Interviewer: What is the target, and where does the binder sit?

Designer: It is a PCI domain-containing protein, possibly just one domain, from a Candidatus Lokiarchaeota archaeon. The binder, a nanobody, sits on a mostly helical surface with nonpolar and charged patches. All structures and effects on binding here are computed, with nothing measured experimentally.

Interviewer: The target sequence is MILKLKQSEKNRVLIKRTILELGTKYPRIEMKEIAEKCGELPDLIIDVLQKMIKNEEIYAAYFKTSQTVAFNQQANINEIDLLMERYNDWETTRLKKK

The starting nanobody is QVQLVETGGGLVQAGGSLRLSCAASGNISGVRMYGWFRQAPGKQRELVAAINFLGISRYADSVKGRFTISRDNTKGSVYLQMNSLKPEDTAVYYCAAIMRIGGRLEVAYWGRGTQVTVSS

Computed backbone of the complex, before any changes:
Amino acid sequence: MILKLKQSEKNRVLIKRTILELGTKYPRIEMKEIAEKCGELPDLIIDVLQKMIKNEEIYAAYFKTSQTVAFNQQANINEIDLLMERYNDWETTRLKKK
Amino acid sequence: QVQLVETGGGLVQAGGSLRLSCAASGNISGVRMYGWFRQAPGKQRELVAAINFLGISRYADSVKGRFTISRDNTKGSVYLQMNSLKPEDTAVYYCAAIMRIGGRLEVAYWGRGTQVTVSS
Repeated sequence: MILKLKQSEKNRVLIKRTILELGTKYPRIEMKEIAEKCGELPDLIIDVLQKMIKNEEIYAAYFKTSQTVAFNQQANINEIDLLMERYNDWETTRLKKK
Repeated sequence: QVQLVETGGGLVQAGGSLRLSCAASGNISGVRMYGWFRQAPGKQRELVAAINFLGISRYADSVKGRFTISRDNTKGSVYLQMNSLKPEDTAVYYCAAIMRIGGRLEVAYWGRGTQVTVSS
């Protein structure tokens, strides 16, 4: 029982890495390609993916009918732009006030 | 939980190039973005480049066109190619792992830093 739980945790980590890796290459990917890459069952992959979306670990959507994951590129772009604005615009804004 | 080790710093003449590497290890599946920060003596640490997990990158105005951030997801490595270096680029450069904490993006882990010195 404990060994199966630890193996399930290792499988979930592998699934997360696979989803993130494929998301760097494709804005949309089919569940079957995720399964082929990581060697896991679609039900486990869907569970991991839906938790990642719910917990805001990624900005993406899962389409059950087509079994496709779509990454929200605009949301991810907005996020990195906000990060840059926080650190760079802070310095520029202070200089302009002077 | 995440270890970041920078390499590739050194002394270089103005106009020269350096390539910094950051090896990320540990539980890196939660890292939303990686950034390169720099800190010159007596100044605040500033963000010069960031890259997210989709490979989208952004740069500070002071380094645009000269620096390029990249990553290798299979190796867990992040790179900063620095070209056309100027004396004002002299700083300790830090690799940073950025995570979403409490609804905000925060630097969760810092590397030790690597010194870059650009002589005139």

Numbering is sequential along each chain, not an antibody scheme. We call the best design so far the reference. What does N52T+F53N do in CDR2?

Designer: It is predicted to bind more tightly and becomes the reference. N52 only grazes the target's N76 and I80, whereas threonine packs against both and hydrogen-bonds to N76. N53 gives up the ring's packing on the target's I58, F71 and N76, but keeps L20 and hydrogen-bonds to the backbone of E57. Well-placed polar groups may outweigh lost bulk, though neither mutation is isolated.

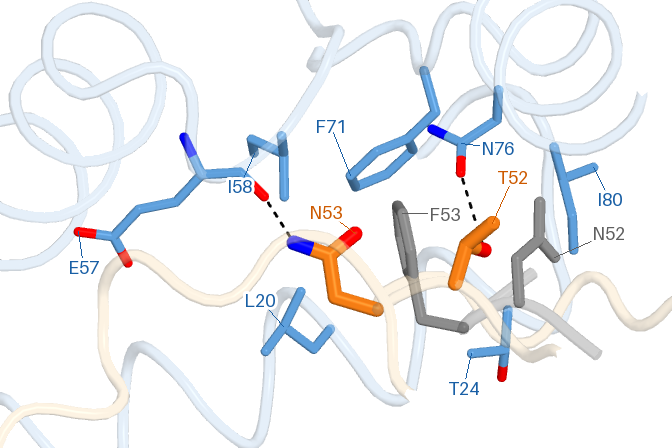
N52T+F53N near the target's L20, E57, N76 and I80, with old side chains gray, new ones orange and target residues blue. Each close-up shows one of several predicted models, with close polar atoms joined by dashes; the text counts only contacts that most of the models share.

Interviewer: And R58W, also in CDR2?

Designer: That is predicted to bind much more weakly, so the reference stays. Arginine lies across the target's I80 and M84 and forms a salt bridge with D81. Tryptophan is bulky and uncharged, but the model cannot place this variant reliably, so its contacts are unknown.

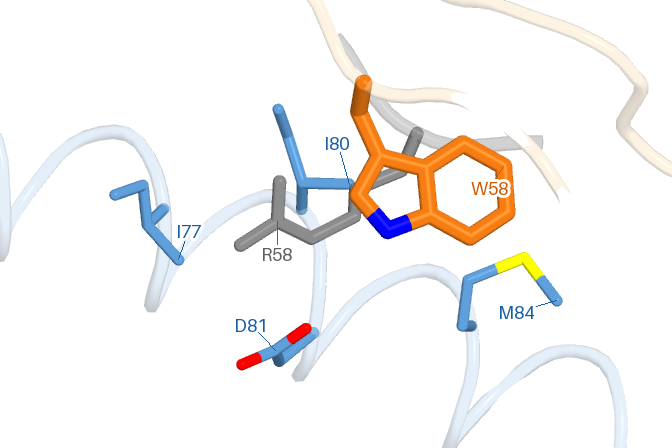
R58W beside the target's I80, D81 and M84.

Interviewer: What about S29T+L105Q, in CDR1 and CDR3?

Designer: Predicted binding is about the same, and neither is kept. Position 29 still only brushes the target. Q105 retains leucine's packing on the target's E79 and its backbone hydrogen bond to R86, while adding a hydrogen bond to E79 with no evident benefit.

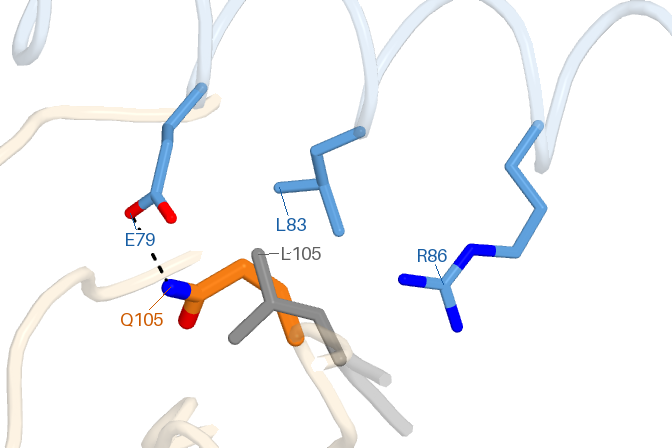
L105Q with the target's E79, L83 and R86.

Interviewer: How does R32L+E106Q fare in those same loops?

Designer: The prediction hardly moves, so the reference stands. L32 packs against the target's E56 and E57, but loses arginine's hydrogen bonds and its salt bridges to E56 and E79. Q106 loses the salt bridge to the target's R86. The contacts don't explain why this costs so little.

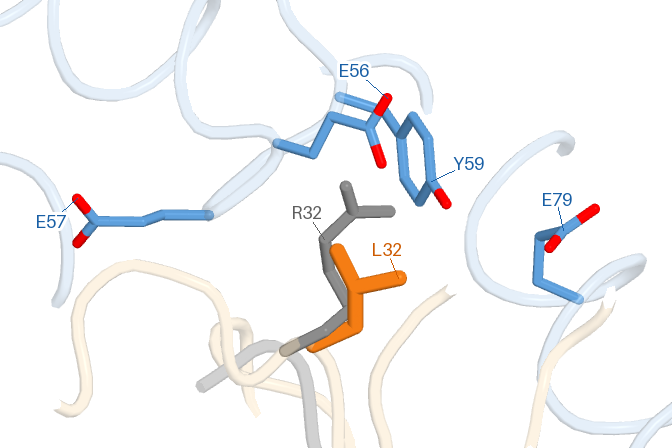
R32L among the target's E56, E57, Y59 and E79.

Interviewer: What happens with R58A?

Designer: The design is predicted to bind more weakly, and arginine stays. Alanine still touches the target's I80 and M84 but cannot pair with D81. Some contacts elsewhere also go, but the missing salt bridge is a likely cause.

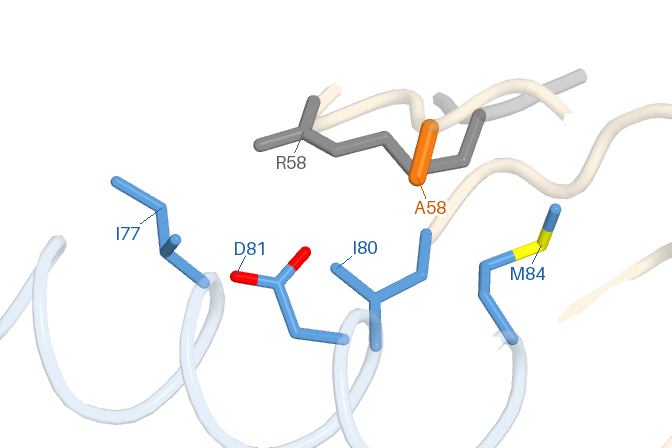
R58A near the target's I80, D81 and M84.

Interviewer: And T52E+I56Y in CDR2?

Designer: Binding is predicted to be similar, and the pair is dropped. E52 loses threonine's hydrogen bond to the target's N76 and most of its packing. Y56 keeps contact with the target's I77 and reaches Q73, packing and hydrogen-bonding there. A loss and a gain may cancel.

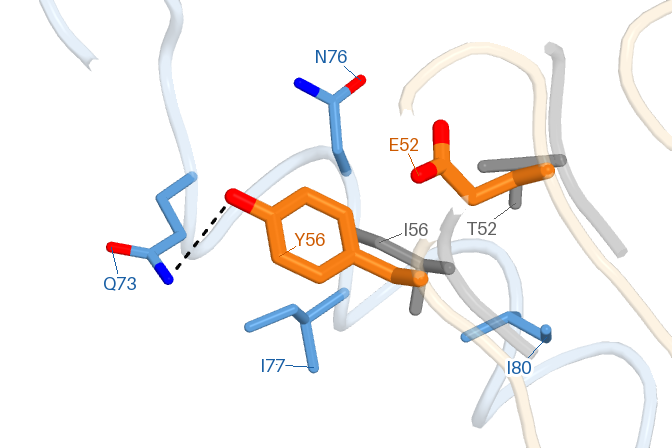
T52E+I56Y beside the target's Q73, N76, I77 and I80.

Interviewer: What does S29T+M33I do in CDR1?

Designer: It is predicted to bind more tightly, making it the new reference. T29 remains marginal, while I33 keeps methionine's packing on the target's E79 and I80 and adds L83. The stiffer, branched side chain plausibly suits this largely nonpolar patch, though it is never tried alone.

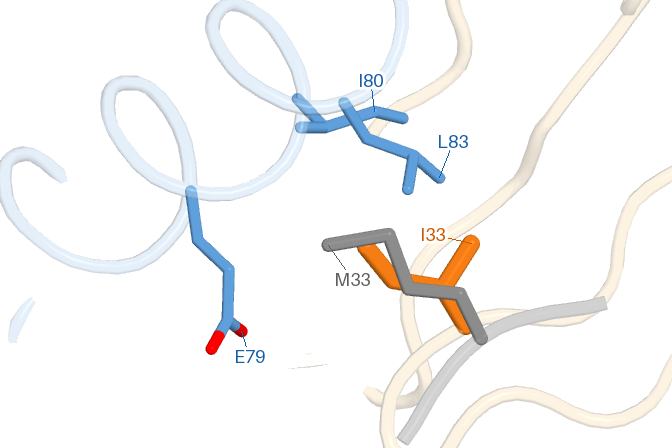
M33I against the target's E79, I80 and L83.

Interviewer: And I51N+S57T in CDR2?

Designer: There is no clear change in predicted binding, and neither carries forward. Both positions only skim the target's I80, before and after.

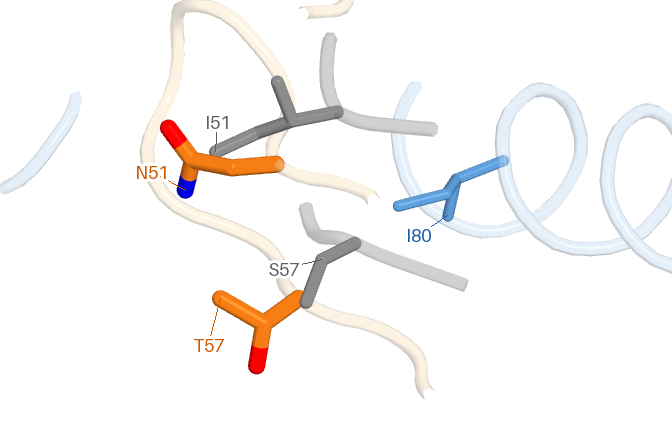
I51N+S57T near the target's I80.

Interviewer: What about I51N+N53Y?

Designer: This pair is predicted to bind more weakly and is discarded. Y53 adds packing on the target's I58 and N76, but trades the hydrogen bond to E57's backbone for one to Y59's. Since I51N is tolerated in the previous step, tyrosine is the likelier cause. With the earlier phenylalanine, it suggests a ring suits this spot less than a small amide.

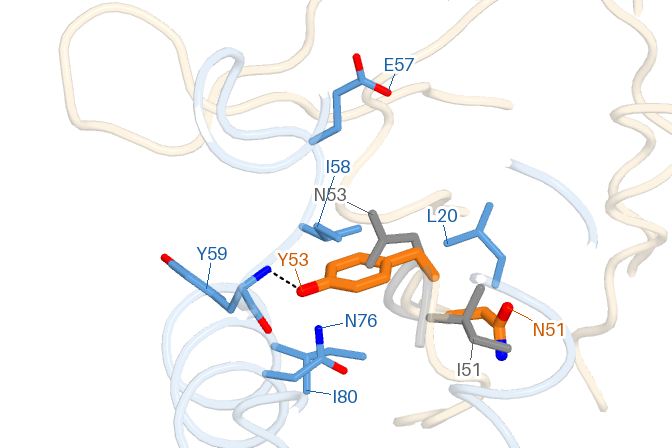
I51N+N53Y with the target's L20, E57, I58, Y59, N76 and I80.

Interviewer: How does I98A do in CDR3?

Designer: The model predicts it to bind more weakly, so isoleucine remains. I98 packs against the target's L83, which alanine scarcely reaches. That leucine seems to need a sizeable nonpolar partner.

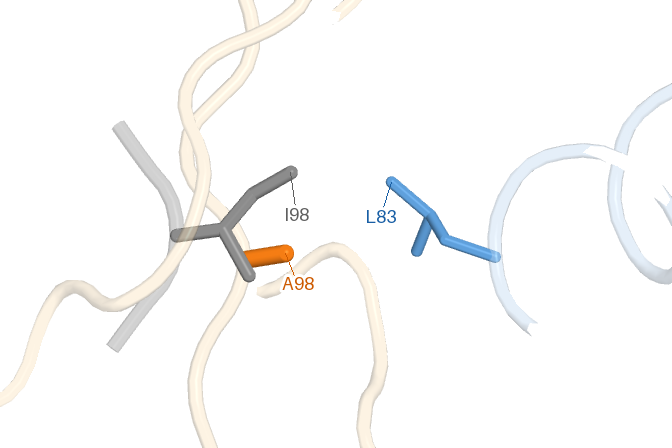
I98A facing the target's L83.

Interviewer: And G30N in CDR1?

Designer: Predicted binding stays level, and the reference is unchanged. Asparagine, like glycine, makes only glancing contact with the target's E57.

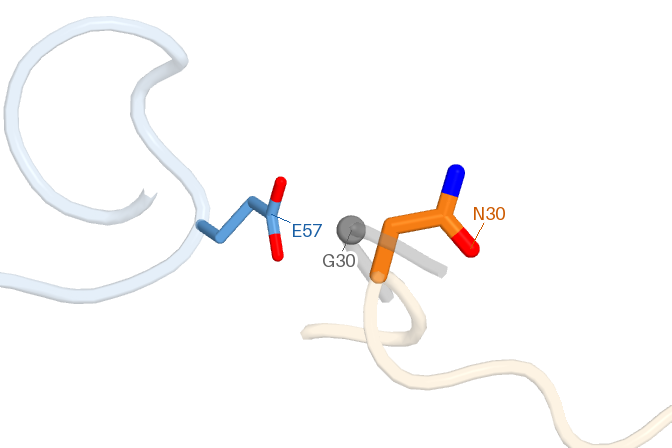
G30N beside the target's E57.

Interviewer: What about R32K+L54I, in CDR1 and CDR2?

Designer: Together they are predicted to bind more weakly and are set aside. K32 keeps the salt bridge to the target's E79 and the hydrogen bond to E56's backbone. I54 retains N76 but loses leucine's packing on the target's L20, G23 and F71, and the binder's T52 loses its hold on N76. Branching nearer the backbone probably fits poorly at 54, although lysine may contribute.

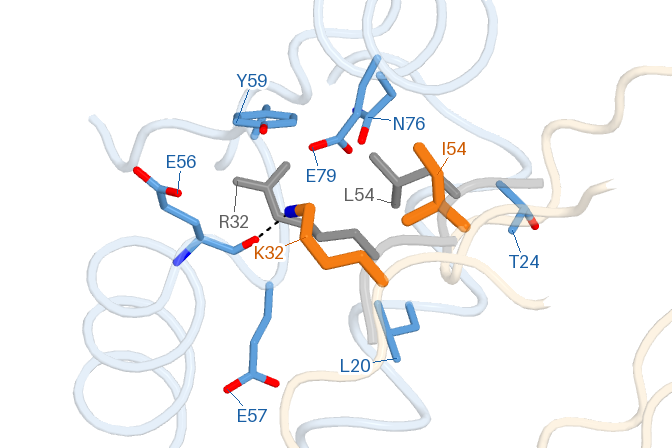
R32K+L54I with the target's L20, E56, Y59, N76 and E79.

Interviewer: And G30A+R100G, in CDR1 and CDR3?

Designer: The result is predicted to bind more tightly and takes over as the reference. A30 packs against the target's E57, and the binder's T29 now reaches L20. G100 abandons arginine's salt bridges to the target's E56 and E79 and its hydrogen bond to Y59. The binder's R104 also no longer sits near the target's like-charged R86. Better CDR1 packing or less repulsion might explain the gain, but neither mutation can take the credit alone.

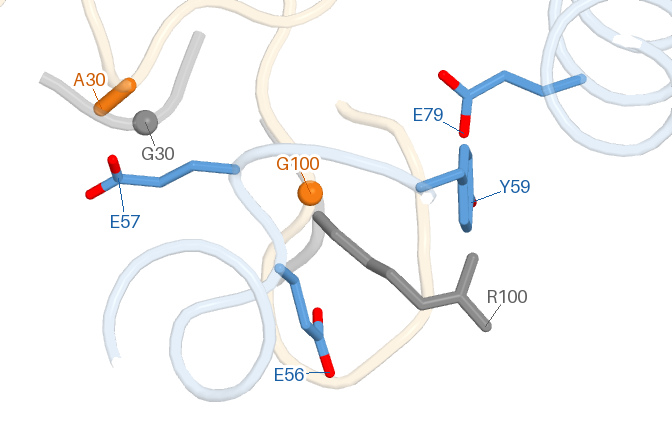
G30A+R100G near the target's E56, E57, Y59 and E79.

Interviewer: What does R58N+G102K do, in CDR2 and CDR3?

Designer: It is predicted to bind far more weakly, and we keep the reference. N58 still packs on the target's I80 and M84, but a neutral hydrogen bond to D81 replaces the salt bridge. Position 102, previously without steady contact, gains a backbone hydrogen bond to the target's E56. The lost charge pair fits the other results at 58, though G102K may share responsibility.

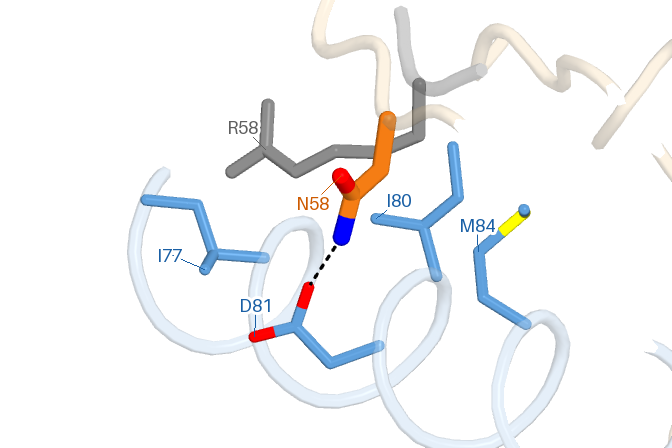
R58N beside the target's I80, D81 and M84.

Interviewer: And I56F in CDR2?

Designer: With that mutation, the nanobody is predicted to bind more tightly, giving a new reference. Isoleucine packs only on the target's I77, while phenylalanine spreads across Q73, N76 and I77. The binder's N53 also gains a hydrogen bond to N76. A flat ring probably covers this surface better, and tyrosine's similar benefit may have been masked by T52E.

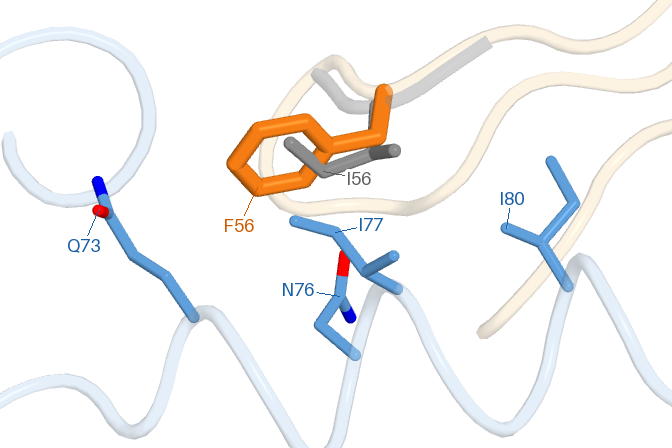
I56F against the target's Q73, N76 and I77.

Interviewer: What about R104H+L105Q in CDR3?

Designer: Predicted binding is essentially unchanged, so neither is adopted. Position 104 has no lasting target contact either way, and Q105 again adds a hydrogen bond to the target's E79 without apparent gain.

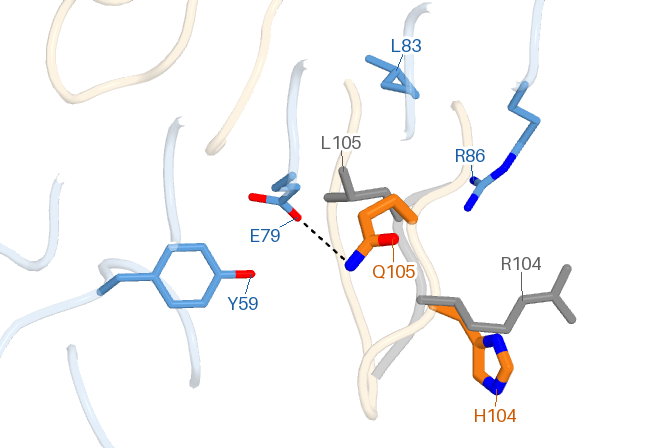
R104H+L105Q near the target's E79, L83 and R86.

Interviewer: And S57A+L105Q, in CDR2 and CDR3?

Designer: The prediction is much the same, and the reference holds. A57, like serine, only brushes the target's I80. Q105 now hydrogen-bonds to the backbone of the target's E79. Its own backbone bond to R86 persists, which may explain why either side chain serves.

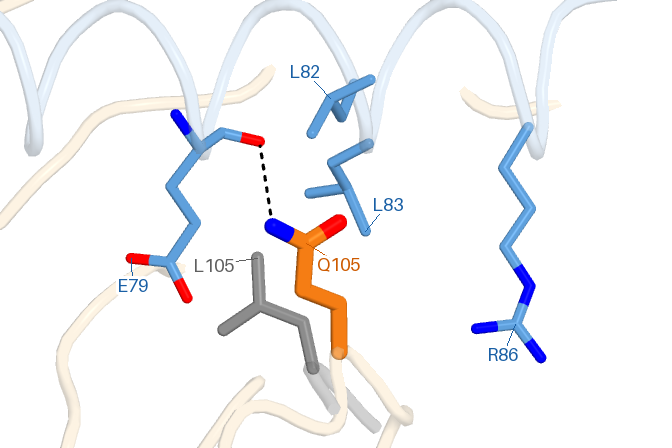
L105Q with the target's E79, L82, L83 and R86.

Interviewer: Which design is best overall?

Designer: The one carrying S29T+G30A+M33I+N52T+F53N+I56F+R100G. It is predicted to bind much more tightly than the start, with a confidently modelled interface.

Its sequence is QVQLVETGGGLVQAGGSLRLSCAASGNITAVRIYGWFRQAPGKQRELVAAITNLGFSRYADSVKGRFTISRDNTKGSVYLQMNSLKPEDTAVYYCAAIMGIGGRLEVAYWGRGTQVTVSS

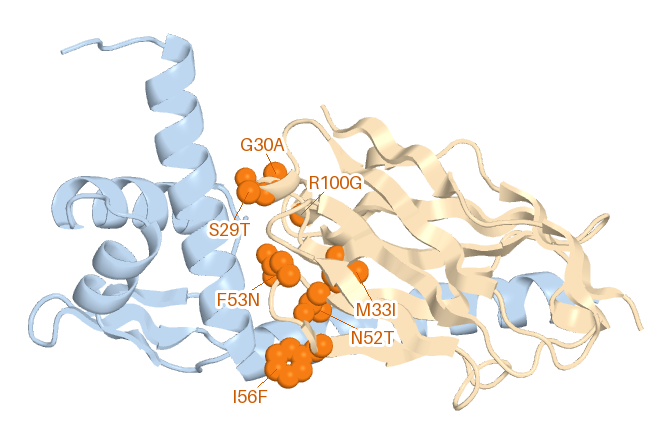
The whole final complex, with the target pale blue, the binder pale orange and side chains that differ from the start as orange spheres.

Interviewer: So what does this target want from a binder?

Designer: The predictions favor broad coverage of the helix running through the target's N76, I80, L83 and Y87. On the binder, they favor arginine at 58 to pair with the target's D81, an aromatic ring at 56, and substantial nonpolar side chains at 33 and 98 against the target's L83. The binder's F37 and L47 add framework packing on the target's Y87, though neither is varied.

Judging from paired mutations, the predictions also favor small hydrogen-bonding residues at binder positions 52 and 53, leucine at 54, and alanine at 30 alongside glycine at 100. Binder positions 51, 57, 104 and 105 look tolerant of the changes tried. The predictions argue against removing the charge at 58, shrinking 98, and probably a ring at 53 or isoleucine at 54. Salt bridges need judging individually, since those from 32, 100 and 106 appear dispensable, while every variant lacking R58 is predicted to bind more weakly.